The surface this antibody covers is a mostly helical face of the target, rich in acidic side chains but broken up by methionines, alanines, tyrosines and one glycine-containing loop. It therefore offers both charge and grease. The target is an XkdN-like tail assembly chaperone protein (TAC) from Bacillota, a phage protein family. Every structure and every binding outcome described here is computed; none has been measured at the bench.

Target sequence: MKMDTKQTKETPKKVTLKELIARKHEIEDQKNAKKDLYIKSLDGVITVEKPSRELCIDAMDMGAADGDKYLVYSCVIEPNLKDTELQKAYGCAEPMDIVEKIFESGEITQIAKACVFLAGYGDSVKMVDDIKN

Starting antibody, heavy and light variable domains: VH: DVQLQESGPSLVKPSQTLSLTCSVTGDSITSSHWSWIRKFPGNRLEYMGFVTKDGLTLYNPSLKSRISITRDTSKNQYYLDLNSVTTEDTATYYCANRGGLYWGQGTLVTVSA VL: DIVLTQSPATLSVTPGNSVSLSCRASQSVYTYLHWYQQKSHESPRLLIKYVSTLLSGIPSRFSGSGSGTDFTLSINSVETEDFGMYFCQQLGGSPFTFGGGTKLEIK

The predicted pose of the binder on its target:
Amino acid sequence: MKMDTKQTKETPKKVTLKELIARKHEIEDQKNAKKDLYIKSLDGVITVEKPSRELCIDAMDMGAADGDKYLVYSCVIEPNLKDTELQKAYGCAEPMDIVEKIFESGEITQIAKACVFLAGYGDSVKMVDDIKN
Amino acid sequence: DVQLQESGPSLVKPSQTLSLTCSVTGDSITSSHWSWIRKFPGNRLEYMGFVTKDGLTLYNPSLKSRISITRDTSKNQYYLDLNSVTTEDTATYYCANRGGLYWGQGTLVTVSA
Amino acid sequence: DIVLTQSPATLSVTPGNSVSLSCRASQSVYTYLHWYQQKSHESPRLLIKYVSTLLSGIPSRFSGSGSGTDFTLSINSVETEDFGMYFCQQLGGSPFTFGGGTKLEIK
């Protein structure tokens, strides 16, 4: 259910210590966030989990294409891409081959992007001046 | 201070398996991704493949039927096996971390009858 | 595979002069490009990562620029220690590939 909010943009309210204490459980739950992604080529939904900072750095170290594959392999939790019967069924010589066997190359990039956005990379932080339009 | 050292035979016969060891000191091999790169006569460099810190491997497709990269975390070593070599596999072989900051000295392997 | 074409193949320069080395990719590698130096009988040495980030301990006379398919390594006031081979490496596609190299030699 989408919450219907007013179109008028108020100055964002300052976060207070009292608010952080009151929202402790909510904030802790956000750190374990998962997200469902619709995959067109599969006409179905997969579930990804938030990558750790270490995983994001490791993926960057692998270069663009291999890093995306590593993120997808590591972050997709449903279906379980690490299942050895699945990998055998697709003729994977190495475990991460499964990513290219199942997903289109553009989907791999978009899934990896979704994973890093779930971890807060992208437009999660803006200067207050930039919000007004 | 991270150091890498290649070891293995300098001469291999065609059709045999080329086997090399990279010994890593100054850090655990489970802390980084580790690669094999080779340099052919004429200064052409080829990225062969790597093993991730959690033991997964990715290989250059041109070598995928012949290459194996493995590791032994208790010895802090990782390995290259290249099967069915030909004279075209003659090169200087380097171990390196994936990011390219640390390289071994390189070892020349000649494939000759 | 993404092909990296380096030019010129050989560049002769008098120490003290400045040079630019070109690397051109067959398709966009965005900013995923590294530069290495390799002197005779030595291992490659990473100079610059991600186009323009200079590694610690590399002299400030080295700099890099470019994006997409066209990249440049610049050396201001070449010193005698700078002679050797220079390679670009792309990390945008899989597998990683290297350019054919530029030999920087004394004129």
């Amino acid at each position: 259910m989408k919450m219907d909010t007013k179109q008028t943009k108020e100055t964002p309210k300052k976060v207070t210590l009292k608010e952080l204490i009151a929202r402790k459980h909510e904030i802790e739950d956000q750190k374990n966030a998962k997200k469902d992604l619709y995959i067109k080529s599969l006409d179905g939904v997969i579930t990804v989990e938030k990558p750790s900072r270490e995983l994001c750095i490791d993926a960057m170290d692998m270069g663009a294409a291999d890093g995306d594959k590593y993120l997808v392999y590591s972050c997709v939790i449903e279906p379980n891409l690490k299942d050895t019967e699945l990998q055998k069924a697709y003729g994977c010589a190495e475990p991460m081959d499964i990513v290219e066997k199942i997903f289109e190359s553009g989907e791999i990039t978009q899934i990896a992007k979704a994973c890093v956005f779930l971890a807060g990379y992208g437009d999660s932080v803006k200067m207050v001046d930039d919000i007004k339009n | 201070d991270v150091q890498l050292q290649e070891s293995g035979p300098s001469l291999v016969k065609p059709s045999q398996t080329l086997s090399l060891t990279c010994s890593v000191t100054g850090d655990s091999i489970t802390s980084s991704h580790w690669s094999w790169i080779r340099k052919f006569p004429g200064n052409r460099l080829e990225y062969m493949g790597f093993v991730t810190k959690d033991g997964l491997t990715l290989y250059n497709p041109s070598l995928k039927s012949r290459i194996s990269i493995t590791r032994d975390t208790s010895k802090n070593q990782y390995y290259l096996d290249l099967n069915s070599v030909t004279t075209e596999d003659t090169a200087t072989y380097y171990c390196a971390n994936r990011g390219g900051l640390y390289w071994g000295q390189g070892t020349l392997v000649t494939v000759s009858a | 595979d993404i092909v990296l074409t380096q030019s010129p193949a050989t560049l002769s320069v008098t120490p003290g002069n400045s040079v630019s080395l070109s690397c051109r990719a067959s398709q966009s590698v965005y900013t995923y490009l590294h530069w290495y130096q390799q002197k005779s009988h030595e291992s490659p040495r990473l100079l610059i990562k991600y186009v323009s980030t200079l590694l610690s301990g590399i002299p400030s006379r080295f700099s890099g620029s470019g994006s997409g398919t066209d990249f440049t390594l610049s050396i201001n006031s070449v010193e005698t220690e700078d002679f050797g081979m220079y390679f670009c490496q792309q990390l945008g596609g899989s597998p990683f590939t290297f350019g054919g190299g530029t030999k920087l030699e004394i004129k």

Numbering runs sequentially along each chain. H: and L: mark the antibody's heavy and light chains; residues without a prefix belong to the target.

In the starting model, the second heavy-chain loop lies across the helices. H:Phe50 and H:Thr52 pack on Met62, H:Lys53 pairs with Asp58, and H:Leu56 and H:Leu58 cover Met96 and its neighbours. H:Arg98 forms a salt bridge with Asp66. The light chain reaches the stretch from Met60 to Asp66, partly through backbone hydrogen bonds from L:Leu91 and L:Gly92.

## H:Leu56 and L:Gly92

The first candidate combines H:leucine 56 to phenylalanine with L:glycine 92 to phenylalanine. H:Leu56 packs on Tyr73, Pro95 and Met96, while the backbone of L:Gly92 hydrogen-bonds with that of Ala65. The pair comes out far behind in the prediction, and the parent sequence stays. The model finds no reliable placement for the complex, so there are no new contacts to read. Added bulk at one or both sites may be poorly tolerated, but the two effects cannot be separated.

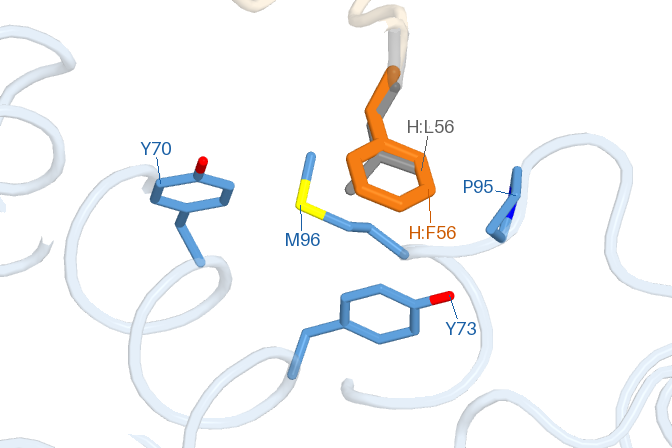
Close-up of H:leucine 56 to phenylalanine, old side chain gray and new one orange, with the target's Tyr70, Tyr73, Pro95 and Met96 in blue. Only one of the repeated predictions is pictured each time, with dashes for its possible hydrogen bonds; the discussion ignores those that don't recur across predictions.

## H:Phe50 and L:Ser94

Here H:phenylalanine 50 becomes methionine and L:serine 94 becomes phenylalanine. H:Phe50 packs on Met62; L:Ser94 hydrogen-bonds to Asp66. In the prediction this candidate also comes out far behind, leaving the parent sequence unchanged. Its pose is again too uncertain to show what replaces the old contacts. One likely factor is that phenylalanine cannot hydrogen-bond to Asp66 through its side chain, though the methionine may contribute just as much.

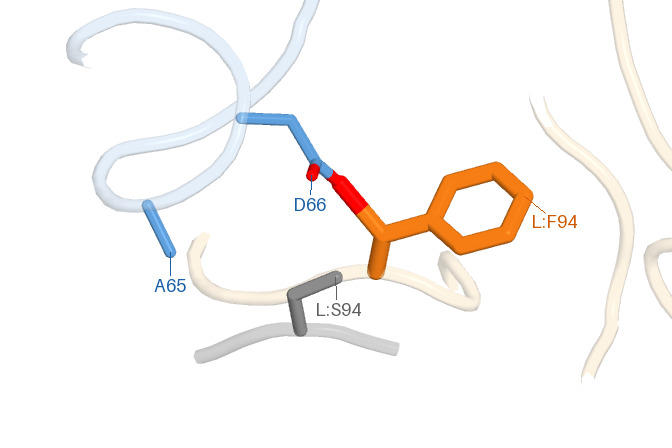
Close-up of L:serine 94 to phenylalanine, with the target's Ala65 and Asp66.

## L:Tyr32

A single substitution follows: L:tyrosine 32 to arginine. The tyrosine packs on Gly63 and Ala64, a small, uncharged part of the surface. The candidate comes out far behind in the prediction and is not carried forward. No dependable pose emerges. Arginine probably gives up the flat aromatic packing, and its charge gains nothing from glycine or alanine.

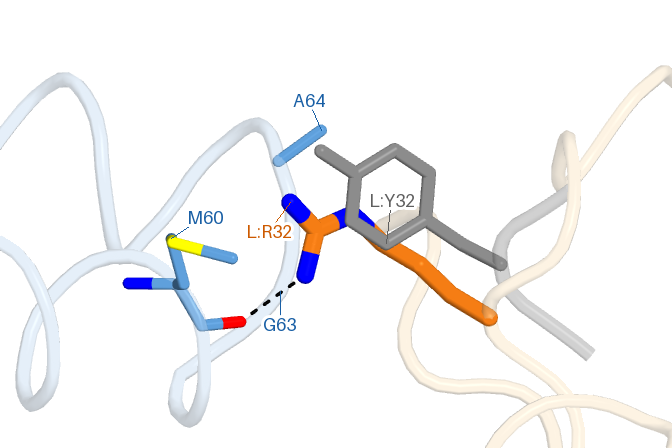
Close-up of L:tyrosine 32 to arginine, with the target's Met60, Gly63 and Ala64.

## H:Thr57 and L:Gly92

This candidate pairs H:threonine 57 to valine with L:glycine 92 to tyrosine. H:Thr57 hydrogen-bonds to Glu94, and L:Gly92 offers only its backbone bond to Ala65. The candidate comes out ahead in the prediction and becomes the new parent sequence.

H:Val57 now packs on Glu94 without the hydrogen bond. L:Tyr92 keeps the backbone bond and adds packing on Ala64. Elsewhere, H:Phe50 gains contact with Asp66 and H:Leu56 with Tyr70, while L:Tyr50 loses its hydrogen bond to the backbone of Met60. The tyrosine's extra surface is a plausible source of the gain, but the valine arrives with it and may share the credit.

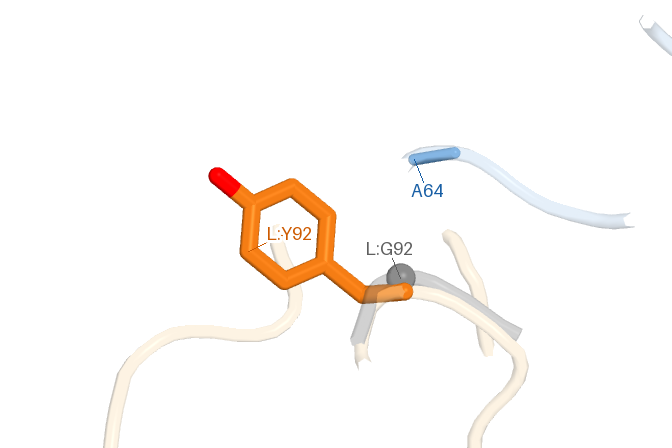
Close-up of L:glycine 92 to tyrosine, with the target's Ala64.

## H:Asp54

The next substitution is H:aspartate 54 to glutamate. The aspartate hydrogen-bonds to Tyr70 and packs against it. In the prediction the candidate comes out level, so the parent sequence is kept. Glutamate preserves both contacts but sits close to the like-charged Asp58, and H:Leu56 loses its packing on Tyr70. The unchanged acidic group probably explains why so little shifts.

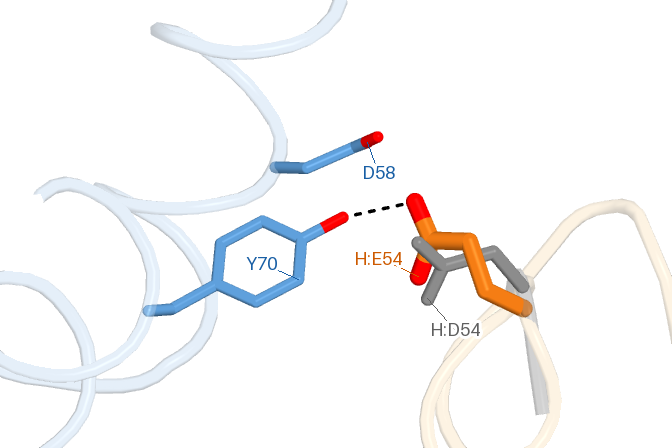
Close-up of H:aspartate 54 to glutamate, with the target's Asp58 and Tyr70.

## H:Phe50

Now H:phenylalanine 50 changes to asparagine, by itself. In the parent sequence the phenylalanine packs on Met62 and Asp66. The candidate comes out far behind in the prediction and is dropped. The model gives no trustworthy pose, so the new contacts remain unknown. Asparagine is smaller and polar, and likely cannot replace the aromatic ring's packing on Met62.

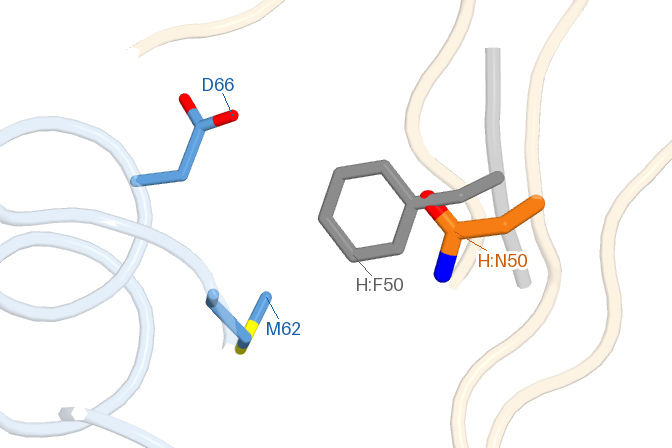
Close-up of H:phenylalanine 50 to asparagine, with the target's Met62 and Asp66.

## H:Ser32 and L:Leu91

Two substitutions come together: H:serine 32 to glycine and L:leucine 91 to threonine. H:Ser32 has no lasting contact with the target. L:Leu91 packs on Gly63 and shares a backbone hydrogen bond with Ala64. The prediction puts this candidate level with the parent sequence, which stays in place.

H:Gly32 still makes no steady contact. L:Thr91 loses the packing but keeps the backbone bond, and H:His33 loses a hydrogen bond to the backbone of Asp58. The surviving backbone bond may be what matters most at L:91, though a pair of changes could also hide opposing effects.

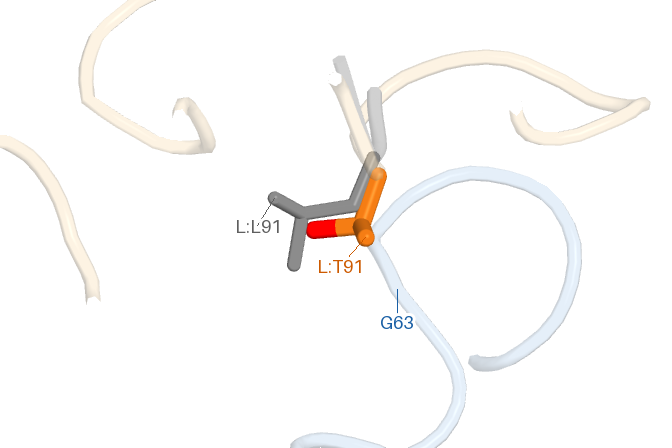
Close-up of L:leucine 91 to threonine, with the target's Gly63.

## H:Arg98

In this candidate H:arginine 98 becomes tyrosine. The arginine packs on Met62, hydrogen-bonds to its backbone and forms a salt bridge with Asp66. The candidate comes out far behind in the prediction, and the parent sequence remains. H:Tyr98 keeps only the packing on Met62. Contacts from H:His33 to the Asp58 backbone, and from H:Thr52 and L:Phe96 to Met62, disappear too. The simplest reading is that a neutral tyrosine cannot replace a positive charge facing acidic residues.

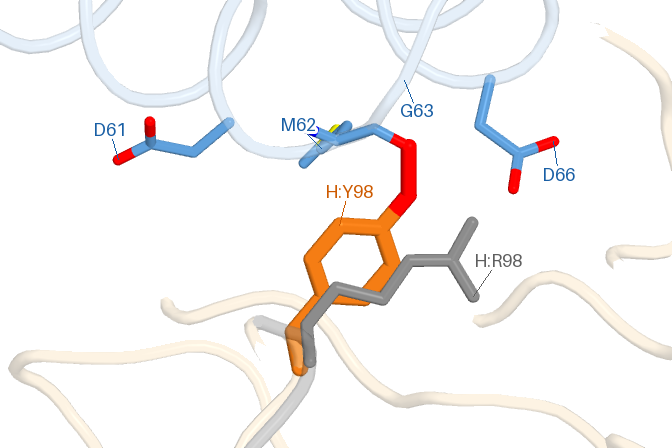
Close-up of H:arginine 98 to tyrosine, with the target's Asp61, Met62, Gly63 and Asp66.

## H:Val57 and H:Leu58

Neighbouring positions change here: H:valine 57 to leucine and H:leucine 58 to arginine. H:Val57 packs on Glu94; H:Leu58 packs on Asp66, Lys69 and Met96. This candidate comes out far behind in the prediction and goes no further.

H:Leu57 makes only slight contact with Glu94 and Met96. H:Arg58 forms salt bridges with Asp66, Glu94 and Asp97 and still packs on Met96, but lies near the like-charged Lys69. L:Tyr50 regains its bond to the Met60 backbone. Repulsion from Lys69 may offset some of the new charge pairing, but the contacts do not fully explain so large a drop, nor show which substitution causes it.

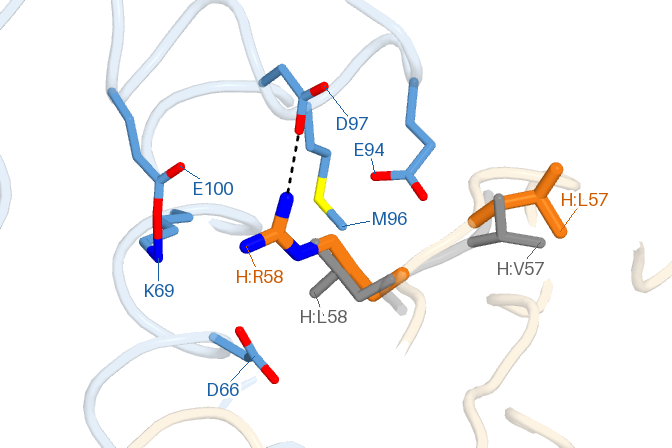
Close-up of H:valine 57 to leucine and H:leucine 58 to arginine, with the target's Asp66, Lys69, Glu94, Met96, Asp97 and Glu100.

## H:Asp54 and L:Tyr92

Isoleucine enters twice, as H:aspartate 54 to isoleucine and L:tyrosine 92 to isoleucine. H:Asp54 hydrogen-bonds to and packs on Tyr70. L:Tyr92 packs on Ala64 and keeps its backbone bond to Ala65. The outcome in the prediction is far behind, and the parent sequence holds. H:Ile54 still packs on Tyr70 but loses the hydrogen bond, while L:Ile92 retains both kinds of contact. The lost polar contact at H:54 is a likely contributor, although losing the aromatic ring at L:92 could matter as well.

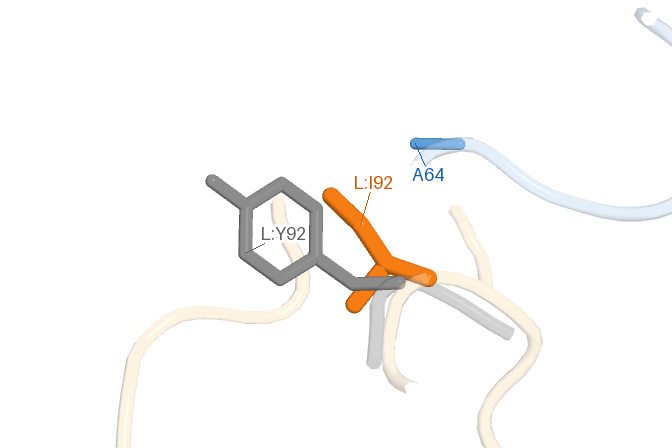
Close-up of L:tyrosine 92 to isoleucine, with the target's Ala64.

## L:Gly93

One substitution is made, L:glycine 93 to valine. The glycine makes only marginal contact with Ala65. The candidate comes out far behind in the prediction and is set aside. L:Val93 does pack on Ala65, and L:Tyr32 gains contact with Gly63. Against that, H:His33 loses its bond to the Asp58 backbone, H:Phe50 its packing on Asp66, and L:Ser94 its hydrogen bond to Asp66. Valine's extra bulk probably disturbs better contacts nearby.

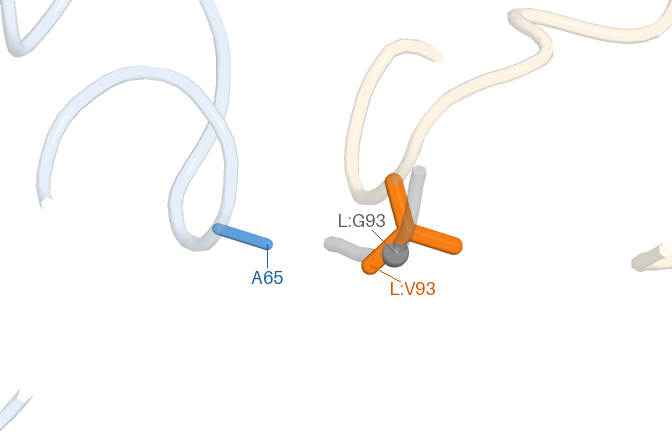
Close-up of L:glycine 93 to valine, with the target's Ala65.

## L:Phe96

L:phenylalanine 96 to lysine is the sole substitution in this candidate. The phenylalanine packs on Met62 and Gly63. The candidate comes out ahead in the prediction and becomes the new parent sequence.

L:Lys96 forms a salt bridge with Asp66 and hydrogen-bonds to the backbone of Met62. H:His33 now bonds to Asp58 through both its backbone and its side chain and packs on Asp61, giving up its earlier bond to the Asp58 backbone. H:Thr52 loses Met62, and H:Lys53 loses Asp58. A positive charge beside Asp66 is the likeliest reason for the gain.

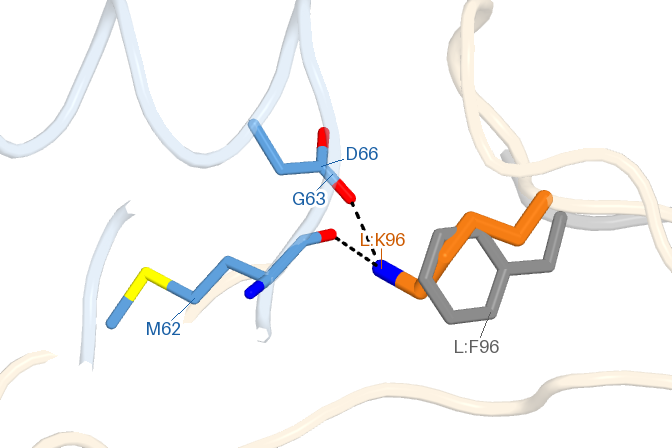
Close-up of L:phenylalanine 96 to lysine, with the target's Met62, Gly63 and Asp66.

## H:Phe50 and L:Lys96

This candidate carries H:phenylalanine 50 to isoleucine and L:lysine 96 to glutamate. H:Phe50 packs on Met62 and Asp66; L:Lys96 holds its salt bridge to Asp66 and its bond to the Met62 backbone. It comes out behind in the prediction, so the parent sequence stands. H:Ile50 touches Met62 only lightly, and L:Glu96 has no steady contact. H:His33 loses its new bonds to Asp58 and its packing on Asp61, regaining the older backbone contact and reaching Tyr70; H:Thr52 regains Met62. Glutamate's negative charge cannot pair with Asp66, though the isoleucine may add to the loss.

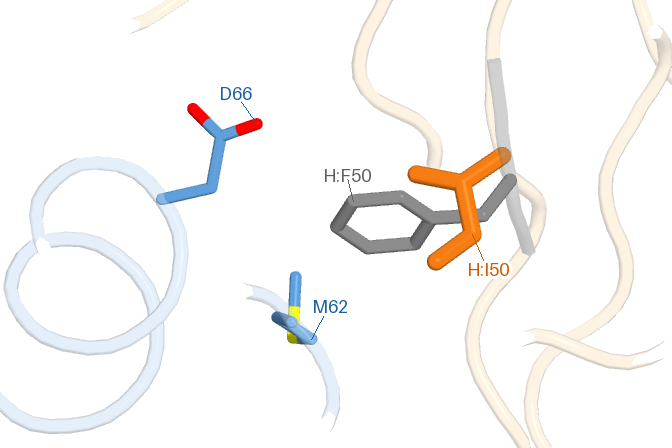
Close-up of H:phenylalanine 50 to isoleucine, with the target's Met62 and Asp66.

## L:Tyr32 again

L:tyrosine 32 changes once more, this time to proline. In the parent sequence the tyrosine packs on Ala64. The candidate comes out far behind in the prediction and is not kept. L:Pro32 leaves only a trace of contact with Ala64, while H:Thr52 regains packing on Met62. The smaller, non-aromatic proline probably cannot cover the surface that tyrosine does.

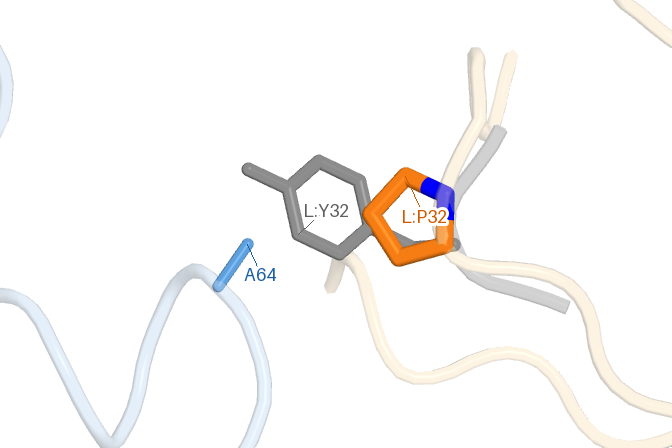
Close-up of L:tyrosine 32 to proline, with the target's Ala64.

## The design that remains

The overall best is the candidate with H:Val57, L:Tyr92 and L:Lys96. It comes out far ahead of the starting antibody in the prediction.

Final antibody, heavy and light variable domains: VH: DVQLQESGPSLVKPSQTLSLTCSVTGDSITSSHWSWIRKFPGNRLEYMGFVTKDGLVLYNPSLKSRISITRDTSKNQYYLDLNSVTTEDTATYYCANRGGLYWGQGTLVTVSA VL: DIVLTQSPATLSVTPGNSVSLSCRASQSVYTYLHWYQQKSHESPRLLIKYVSTLLSGIPSRFSGSGSGTDFTLSINSVETEDFGMYFCQQLYGSPKTFGGGTKLEIK

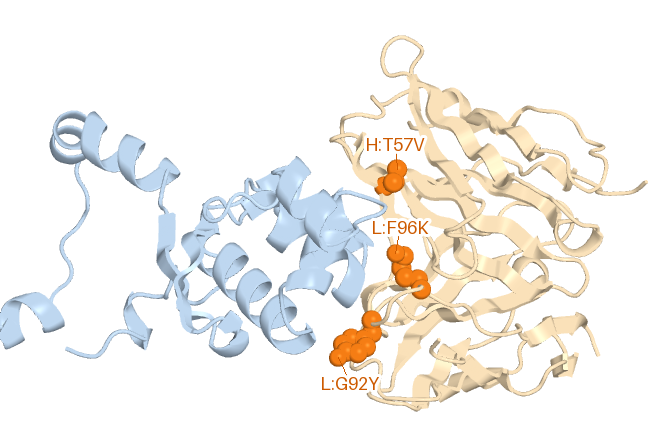
The whole final complex, target pale blue and antibody pale orange, with the side chains that differ from the start shown as orange spheres.

## What this target wants from a binder

The predictions favor positive charge facing the acidic helix. L:Lys96 pairs with Asp66, and H:Arg98, which pairs with Asp66 at the start, pairs with Asp61 in the final model. Neutral tyrosine at H:98 fares badly, and glutamate at L:96 is best avoided, though it was tried only alongside another change. Charge is no cure-all: arginine at H:58 adds salt bridges in a candidate that falls far behind.

Aromatic side chains suit the greasier spots. H:Phe50 covers Met62, and asparagine there fails on its own; methionine and isoleucine appear only in losing pairs. L:Tyr32 belongs against Ala64, where both arginine and proline do poorly. Tyrosine at L:92 looks favorable, but its gain came together with H:Val57.

At H:54, an acidic side chain that can hydrogen-bond to Tyr70 seems sufficient, since aspartate and glutamate come out level. L:93 is best left as glycine, and L:91 appears to tolerate threonine while its backbone bond to Ala64 survives. The leucines at H:56 and H:58 are sensible to keep, though neither was tested alone.